Designing a minibinder for a Collinsella ATPase

A lone cysteine sits among the charged side chains of a helix in the target, an ATPase from Collinsella. Arginines crowd one end of the site and aspartates mark the other. Every structure and outcome here is computed, and none has been tested in the laboratory.

The target sequence, possibly one domain of the protein: MSRAAGEEYLQQAGQDDGELSVEERERRRARNEMICAIDDALADIRQRSYEGKLTRTSRWKKMAFQPKGMDARAFEEQMLLYIEQRDHADDAPAIGKLTAPRPLKVQLGDRQITDEEELPDLDVSDIVLIYGKKGIYLYSKALMSHSYAHALYQTAEDSDIATFVDVVRSESRVYPRPVAADIFMNVPYLWPVSKTLDVYEQVKSSGTFADICMTRTSRGEAYFYSNLYLSDAQGKALAEWYGVERGMNP

The starting binder, 67 residues long: SELERQLRGVSNKRARVERQIKMMEAKGDYSPEALEQLKKKVEVLEELVADYKAEVEEERRRRGLSS

Here is the predicted structure of the unmutated complex.
């Protein structure tokens, strides 16, 4: 009785509400919630760009931008896909907006929006992505210059970079000597060697610290030095001495 | 009661966007494209409000309540 009445009531409400079935109305609601969520996230990026702040994708989970019932990581993936699919190349970002939106797959709880439902073509032509080692960052190029965004990106990425470079340069200048990768495992850093190597790769990819070099001992141990103070030959020889030869010649 | 909270939330968001549109039109300091995007967002929010209202109505009838 009550179950049948509830099902009949739902059919009647769907007819009264513009002839949509319950299932059609729920799909429309899910689509519209996703549209609003994407638009809200884009507006947030633009507002923060105006305020001089770079946006990390982790903010979307922290501020709960995802539609209710959607996994935050899935929302992050959909946001990135949406922005990347609308082709934002550095040399031609203003020539054309995306010609047609590609359907997004979304999941709200147990439901998925089908390929038949297209999201509106939201304008993302001003949104720039920066892929870093610690995160993915976004800004609006209409409201923040590339040079300013890059400075913010370097600051967000480089607390470890600044520490690493300062240590390597100081040791190369003062002793002088190269720095073993495992030194950073100690207090106050507590970096596993894999992190230290990752930081070195960030240093090299930044283009800013051209003097920072790495060599490996005959045992494969990584050592770092600054070629402002130690030549490549000196850095290599001292690394072998500290990492291998000193322990063999008591 | 959860549906009613969701309806209030979406209704409040629609009102905020409508106020933003009115302020932009009154000042005359607006990009036509930005205004058009906000108007499209209001249309989406109106559909959300209608859908939540229908679901609240259905829930009330199922519980035997009338309003």
């Amino acid at each position: 009785m009550s179950r049948a009445a509830g099902e009949e009531y739902l059919q009647q409400a769907g007819q009264d509400d513009g002839e949509l079935s319950v299932e059609e109305r729920e799909r429309r609601r899910a689509r519209n919630e996703m549209i609003c969520a994407i638009d809200d996230a884009l507006a947030d990026i633009r507002q923060r760009s105006y305020e001089g702040k770079l946006t990390r994708t982790s903010r979307w989970k922290k501020m709960a931008f995802q539609p209710k019932g959607m996994d935050a990581r899935a929302f992050e993936e959909q946001m990135l896909l949406y922005i990347e699919q609308r082709d934002h190349a550095d040399d031609a970002p203003a020539i054309g907006k995306l010609t047609a939106p590609r359907p997004l797959k979304v999941q709200l709880g147990d439901r998925q929006i089908t390929d038949e439902e297209e999201l509106p073509d939201l304008d993302v032509s001003d949104i720039v992505l920066i892929y870093g080692k610690k995160g993915i960052y976004l800004y609006s190029k209409a409201l923040m210059s590339h040079s300013y965004a890059h400075a913010l990106y370097q600051t967000a990425e480089d607390s470890d970079i600044a520490t690493f470079v300062d240590v390597v340069r100081s040791e190369s200048r003062v002793y002088p000597r190269p720095v073993a990768a495992d030194i950073f495992m100690n207090v106050p850093y507590l970096w596993p060697v894999s992190k230290t190597l990752d930081v070195y790769e960030q240093v090299k990819s930044s283009g800013t610290f051209a003097d920072i070099c790495m060599t490996r001992t005959s045992r494969g141990e990584a050592y770092f030095y600054s070629n402002l103070y130690l030549s490549d030959a000196q850095g290599k020889a001292l690394a072998e001495w500290y990492g291998v030869e000193r322990g063999m010649n008591p | 009661s959860e549906l009613e909270r969701q309806l209030r939330g979406v209704s409040n968001k629609r009102a905020r966007v409508e106020r933003q549109i009115k302020m932009m039109e009154a000042k005359g300091d607006y990009s036509p494209e930005a205004l058009e995007q906000l108007k499209k967002k209001v249309e989406v929010l109106e559909e959300l409000v209608a859908d939540y209202k229908a679901e609240v109505e259905e829930e009330r009838r199922r519980r035997g309540l009338s309003s």

The binder lays its second helix along target residues R25 to D40, covering the cysteine, C36, while its first helix contributes K13. Each variant is made from, and compared with, the current lead, initially this starting design. All changes are in the binder.

Binder L48 rests against target R29, N32 and E33, Y52 touches target R29 and hydrogen-bonds to E33, and R61 has no regular partner. What does L48Y+Y52Q+R61M do? Predicted binding is greatly reduced, and the binder cannot be placed reliably. Tyrosine may crowd position 48, or glutamine may poorly replace the ring at 52, but the effects cannot be separated.

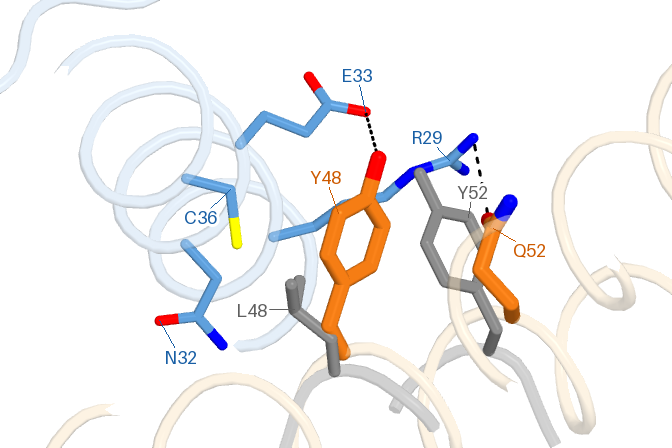
L48Y+Y52Q beside target R29, N32, E33 and C36, with old side chains gray, new ones orange and target residues blue. The close-ups each come from a single predicted structure, whose polar contacts are dashed; the description keeps to bonds found in a majority of the models.

How does A54R+E55R fare, given that both original residues touch target R25 and E55 forms a salt bridge with target R29? The modelled interface deteriorates badly, leaving no dependable arrangement. Repulsion is the likely cause, since the new arginines would face the target's own.

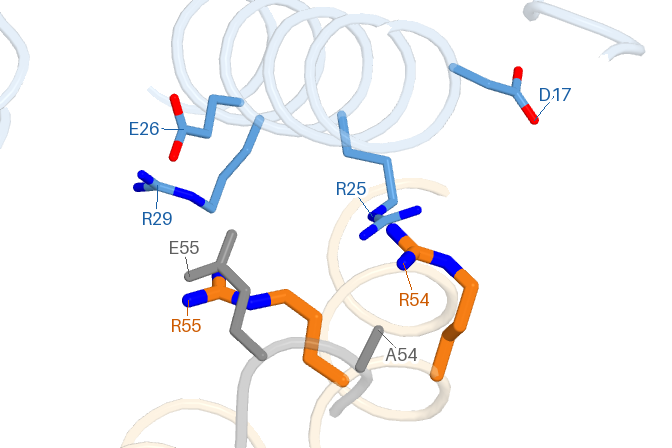
A54R+E55R near target D17, R25, E26 and R29.

Binder E58 pairs with target R25. What follows from E58A? Predicted binding is essentially unchanged, and the current lead stays. Alanine makes no lasting contact, but the binder shifts and its D51 gains a salt bridge to R25, which may compensate.

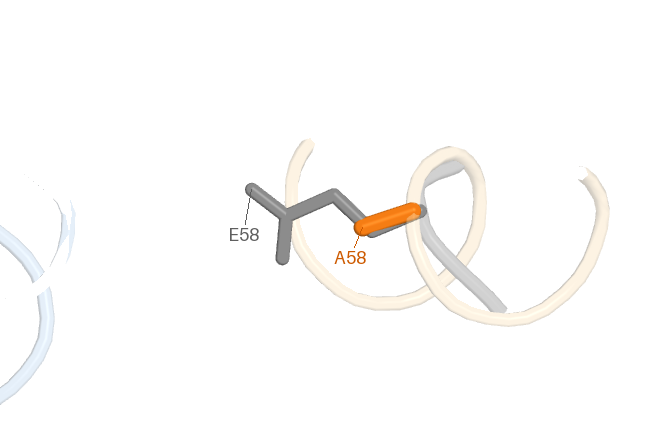
E58A, with the old binder laid onto the new pose and no target residue close enough to draw.

Binder V44 sits against target N32 and I35, and L45 covers target C36. What is the effect of V44M+L45G? It is predicted to weaken binding severely, with no clear placement for the binder. Glycine removes the cysteine's nonpolar partner and tends to loosen helices, while methionine may be too long; either could be responsible.

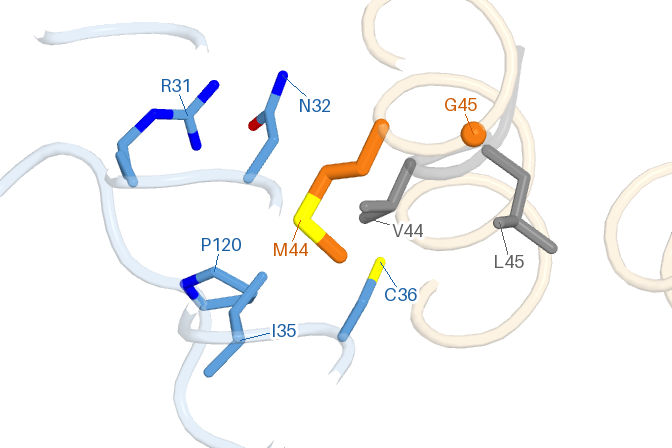
V44M+L45G with target R31, N32, I35, C36 and P120.

What about Q6A+E47K+E58Y, where Q6 grazes target K68, E47 lies against target R28 and hydrogen-bonds to N32, and E58 pairs with target R25? This variant is far less likely to bind, by the model, and its placement is uncertain. A lysine beside the positive R28 is a plausible culprit, though it is not tested alone.

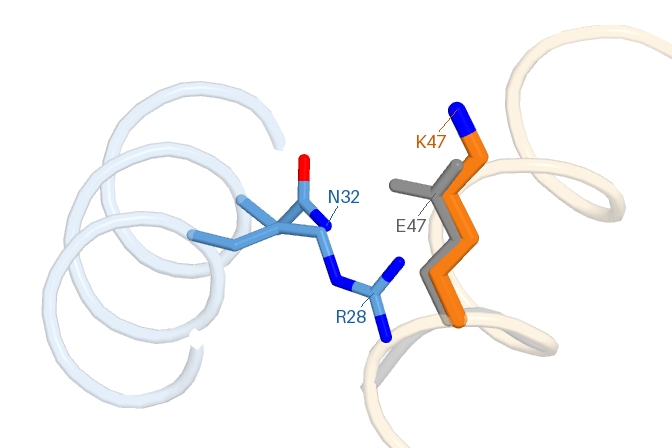
E47K near target R28 and N32, with the variant laid onto the earlier pose.

Binder E57 has no consistent partner, while V44 contacts target N32 and I35. Where does V44H+E57Y lead? It is expected to hurt a great deal, and no trustworthy complex emerges. The larger, more polar histidine probably fits poorly where valine meets I35, although E57Y may contribute.

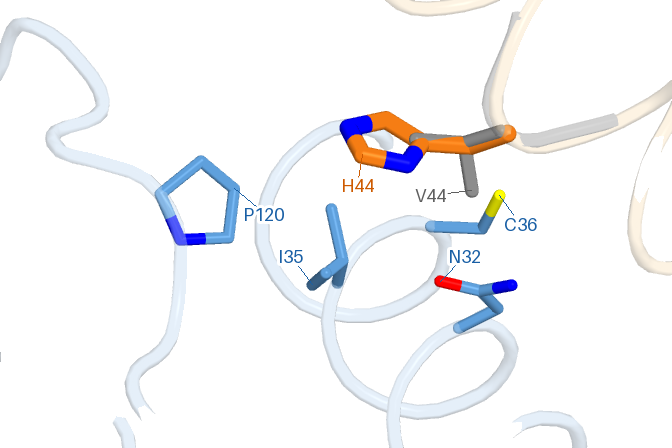
V44H overlaid on the earlier pose, with target N32, I35, C36 and P120.

What happens with V44R+A50R+D51Y, which replaces that same valine, an alanine with no regular contact, and an aspartate that touches target R25 and pairs with R28? Predicted binding is reduced. R44 keeps only target I35, R50 brushes target L10 and D17, and Y51 lies against target R25 and R29 and hydrogen-bonds to E26. The binder shifts, and its E47, Y52 and A54 lose packing against the target's arginines. The new contacts apparently cannot repay these losses and the missing salt bridge.

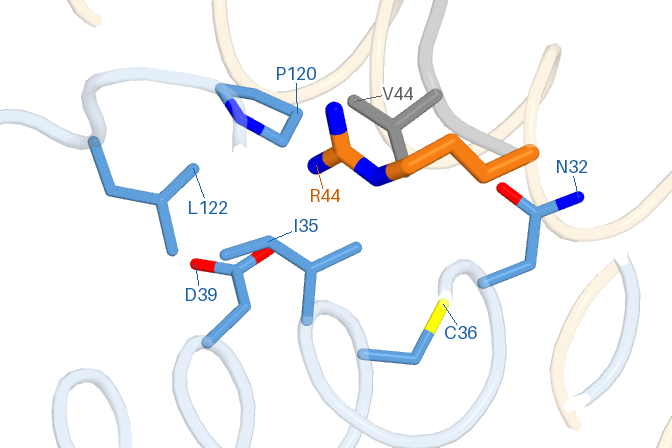
V44R among target N32, I35, C36, D39, P120 and L122.

How does E58K, reversing the charge that pairs with target R25, affect the design? The modelled interface deteriorates. The lysine only skims target V22, and binder E55 loses its packing against target R29. Since alanine is tolerated here, the trouble is probably the positive charge near R25 more than the lost salt bridge.

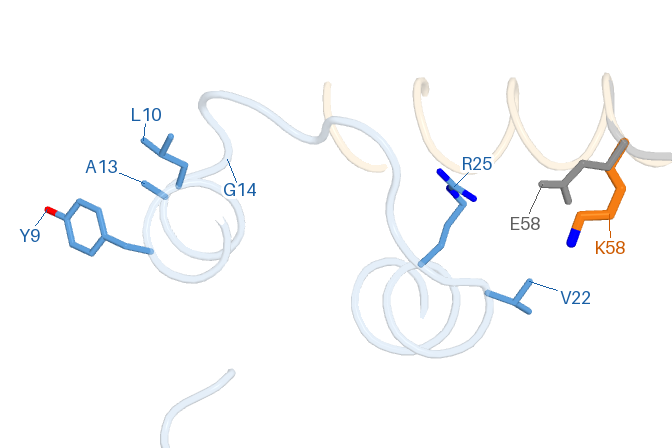
E58K with target Y9, L10, A13, G14, V22 and R25.

Binder Q6 and Q37 make only glancing contact, with target K68 and D123 respectively. What does Q6L+Q37R bring? Predicted binding is improved, and this variant becomes the current lead. L6 has no lasting partner, while R37 forms a salt bridge with target D123 and lies against target R46 despite their like charges. The new bridge to the loop seems the likeliest benefit, though neither change is tried alone.

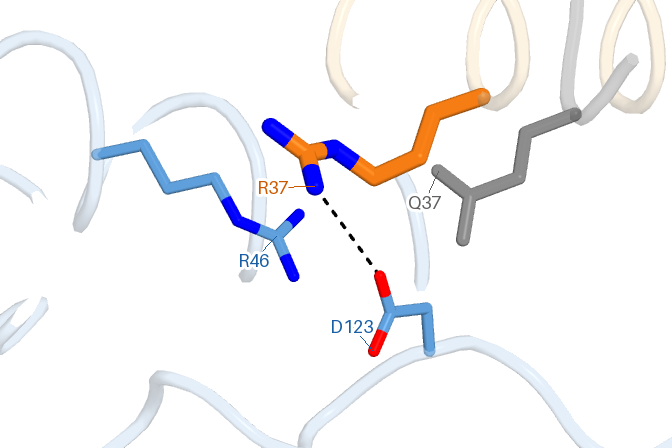
Q37R with target R46 and D123.

In the current lead, E47 hydrogen-bonds to target N32, and L48 rests on target R29, N32 and E33. How does E47Q+L48I compare? Predicted binding is about the same, so the pair is not kept. Q47 lies against target R28, I48 retains leucine's partners, and binder D51 gains contact with target R29. However, the salt bridges from binder E2 to target K68 and from R37 to target D123 disappear, so gains and losses may cancel.

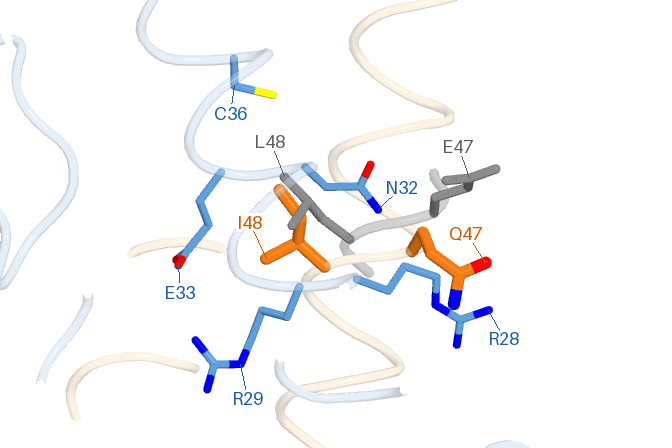
E47Q+L48I beside target R28, R29, N32, E33 and C36.

Binder D51, E55 and E58 pair with target R28, R29 and R25 respectively. What comes of D51P+E55Y+E58D? The variant is much less likely to bind, by the model, and has no settled position. Two acids facing the arginines are removed, and proline probably disrupts the helix that carries most of the interface.

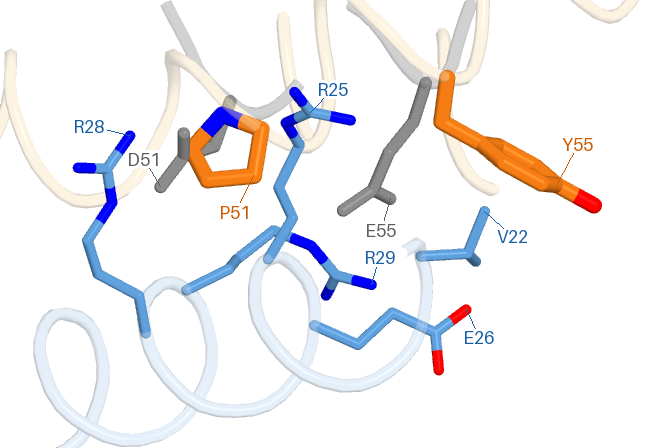
D51P+E55Y superimposed on the earlier pose, with target V22, R25, E26, R28 and R29.

What does G9K+E47Q+S66P do, when G9 and S66 have no regular partners and E47 hydrogen-bonds to target N32? The modelled interface improves, and all three changes join the current lead. Q47 rests against target R28, K9 and P66 make no lasting contact, and binder E58 loses its bridge to target R25. These contacts do not clearly explain the gain.

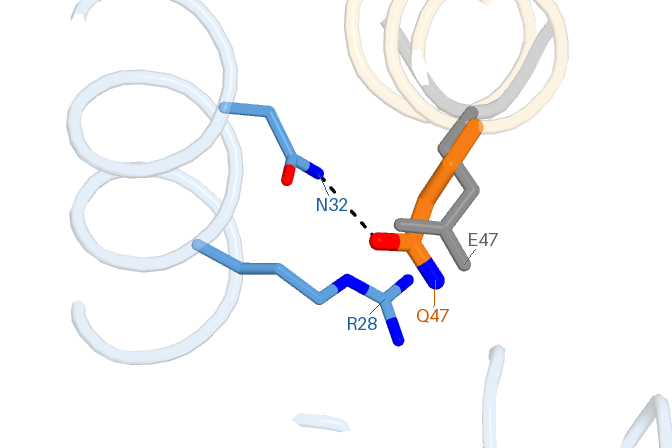
E47Q next to target R28 and N32.

Binder K13 touches target C36 and forms a salt bridge with D40. What is the result of K13L? Predicted binding is sharply reduced, and the binder's location becomes uncertain. Leucine offers a nonpolar surface for the cysteine but cannot pair with the aspartate, which suggests that lysine's charge matters here.

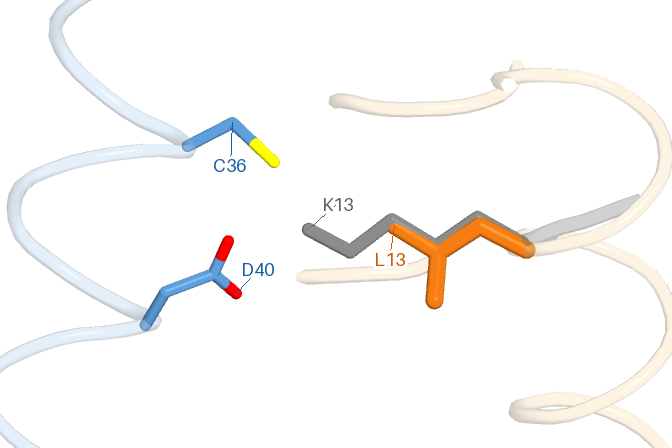
K13L placed on the earlier pose, near target C36 and D40.

Binder K41 forms salt bridges with target D39 and D40. How does K41L turn out? It is predicted to strengthen binding and is carried into the current lead. L41 only brushes target I35 and D39, but the binder shifts: its K13 now pairs with D39 as well as D40, and its R5 and R37 no longer sit close to the positive target K68 and R46. The benefit probably comes from this repositioning, with one lysine serving both aspartates and less repulsion elsewhere.

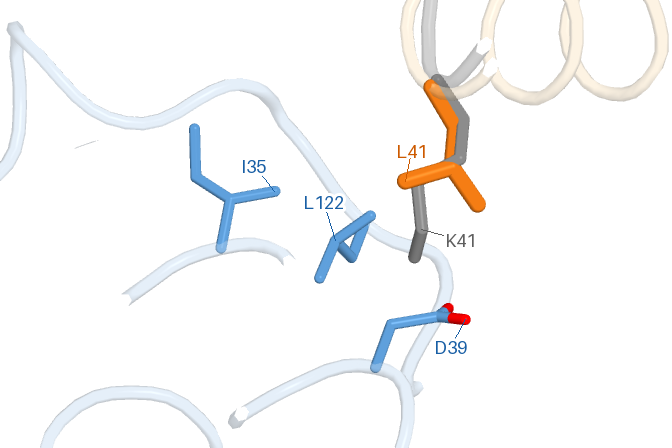
K41L with target I35, D39 and L122, the old binder laid onto the new pose.

With K13 touching target C36 and bridging to D39 and D40, and A50 lacking a partner, what does K13F+A50I do? It is expected to hurt badly, and the binder has no reliable position. The uncharged ring cannot replace those salt bridges, a reading consistent with K13L, though A50I may also play a part.

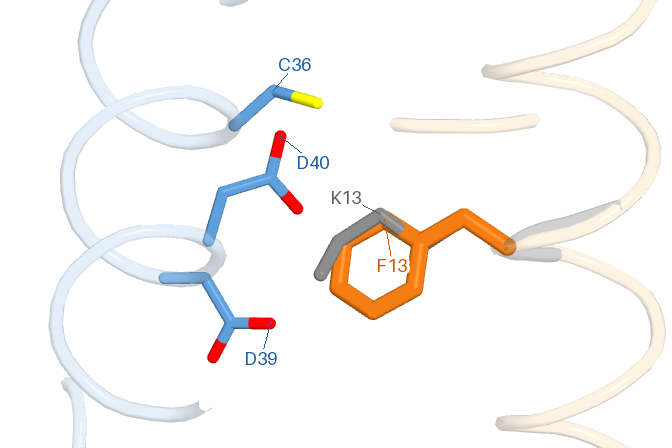
K13F overlaid on the earlier pose, beside target C36, D39 and D40.

The best design carries Q6L+G9K+Q37R+K41L+E47Q+S66P. Its predicted binding is greatly improved over the start, and its interface is modelled with confidence.

Its sequence: SELERLLRKVSNKRARVERQIKMMEAKGDYSPEALERLKKLVEVLEQLVADYKAEVEEERRRRGLPS

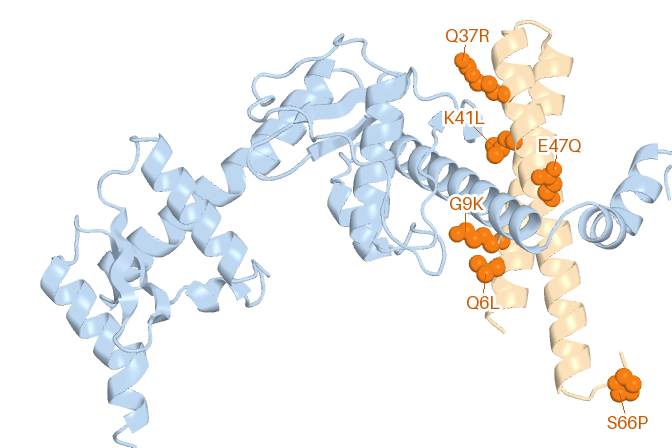
The whole final complex, with the target pale blue, the binder pale orange and side chains that differ from the start as orange spheres.

For this target, the predictions favor a mostly nonpolar middle flanked by complementary charges. At the acidic end, binder K13 pairs with target D39 and D40, K9 also reaches D40 in the final model, and R37 pairs with target D123 and hydrogen-bonds to the backbone of D121. Leucine is preferred to another lysine at 41. In the middle, compact V44 meets target N32 and I35, L45 covers C36, and leucine or apparently isoleucine at 48 lies on N32 and E33. Binder Q47 and Y52 add hydrogen bonds to target N32 and E33. At the basic end, binder D51 and E55 supply acids for target R28 and R29, while the acid at 58 is dispensable.

The predictions disfavor a nonpolar residue at 13 and a positive charge facing the arginines. Less certainly, since these changes come only in combinations, they also argue against larger side chains at 44 and against glycine or proline within the contacting helix.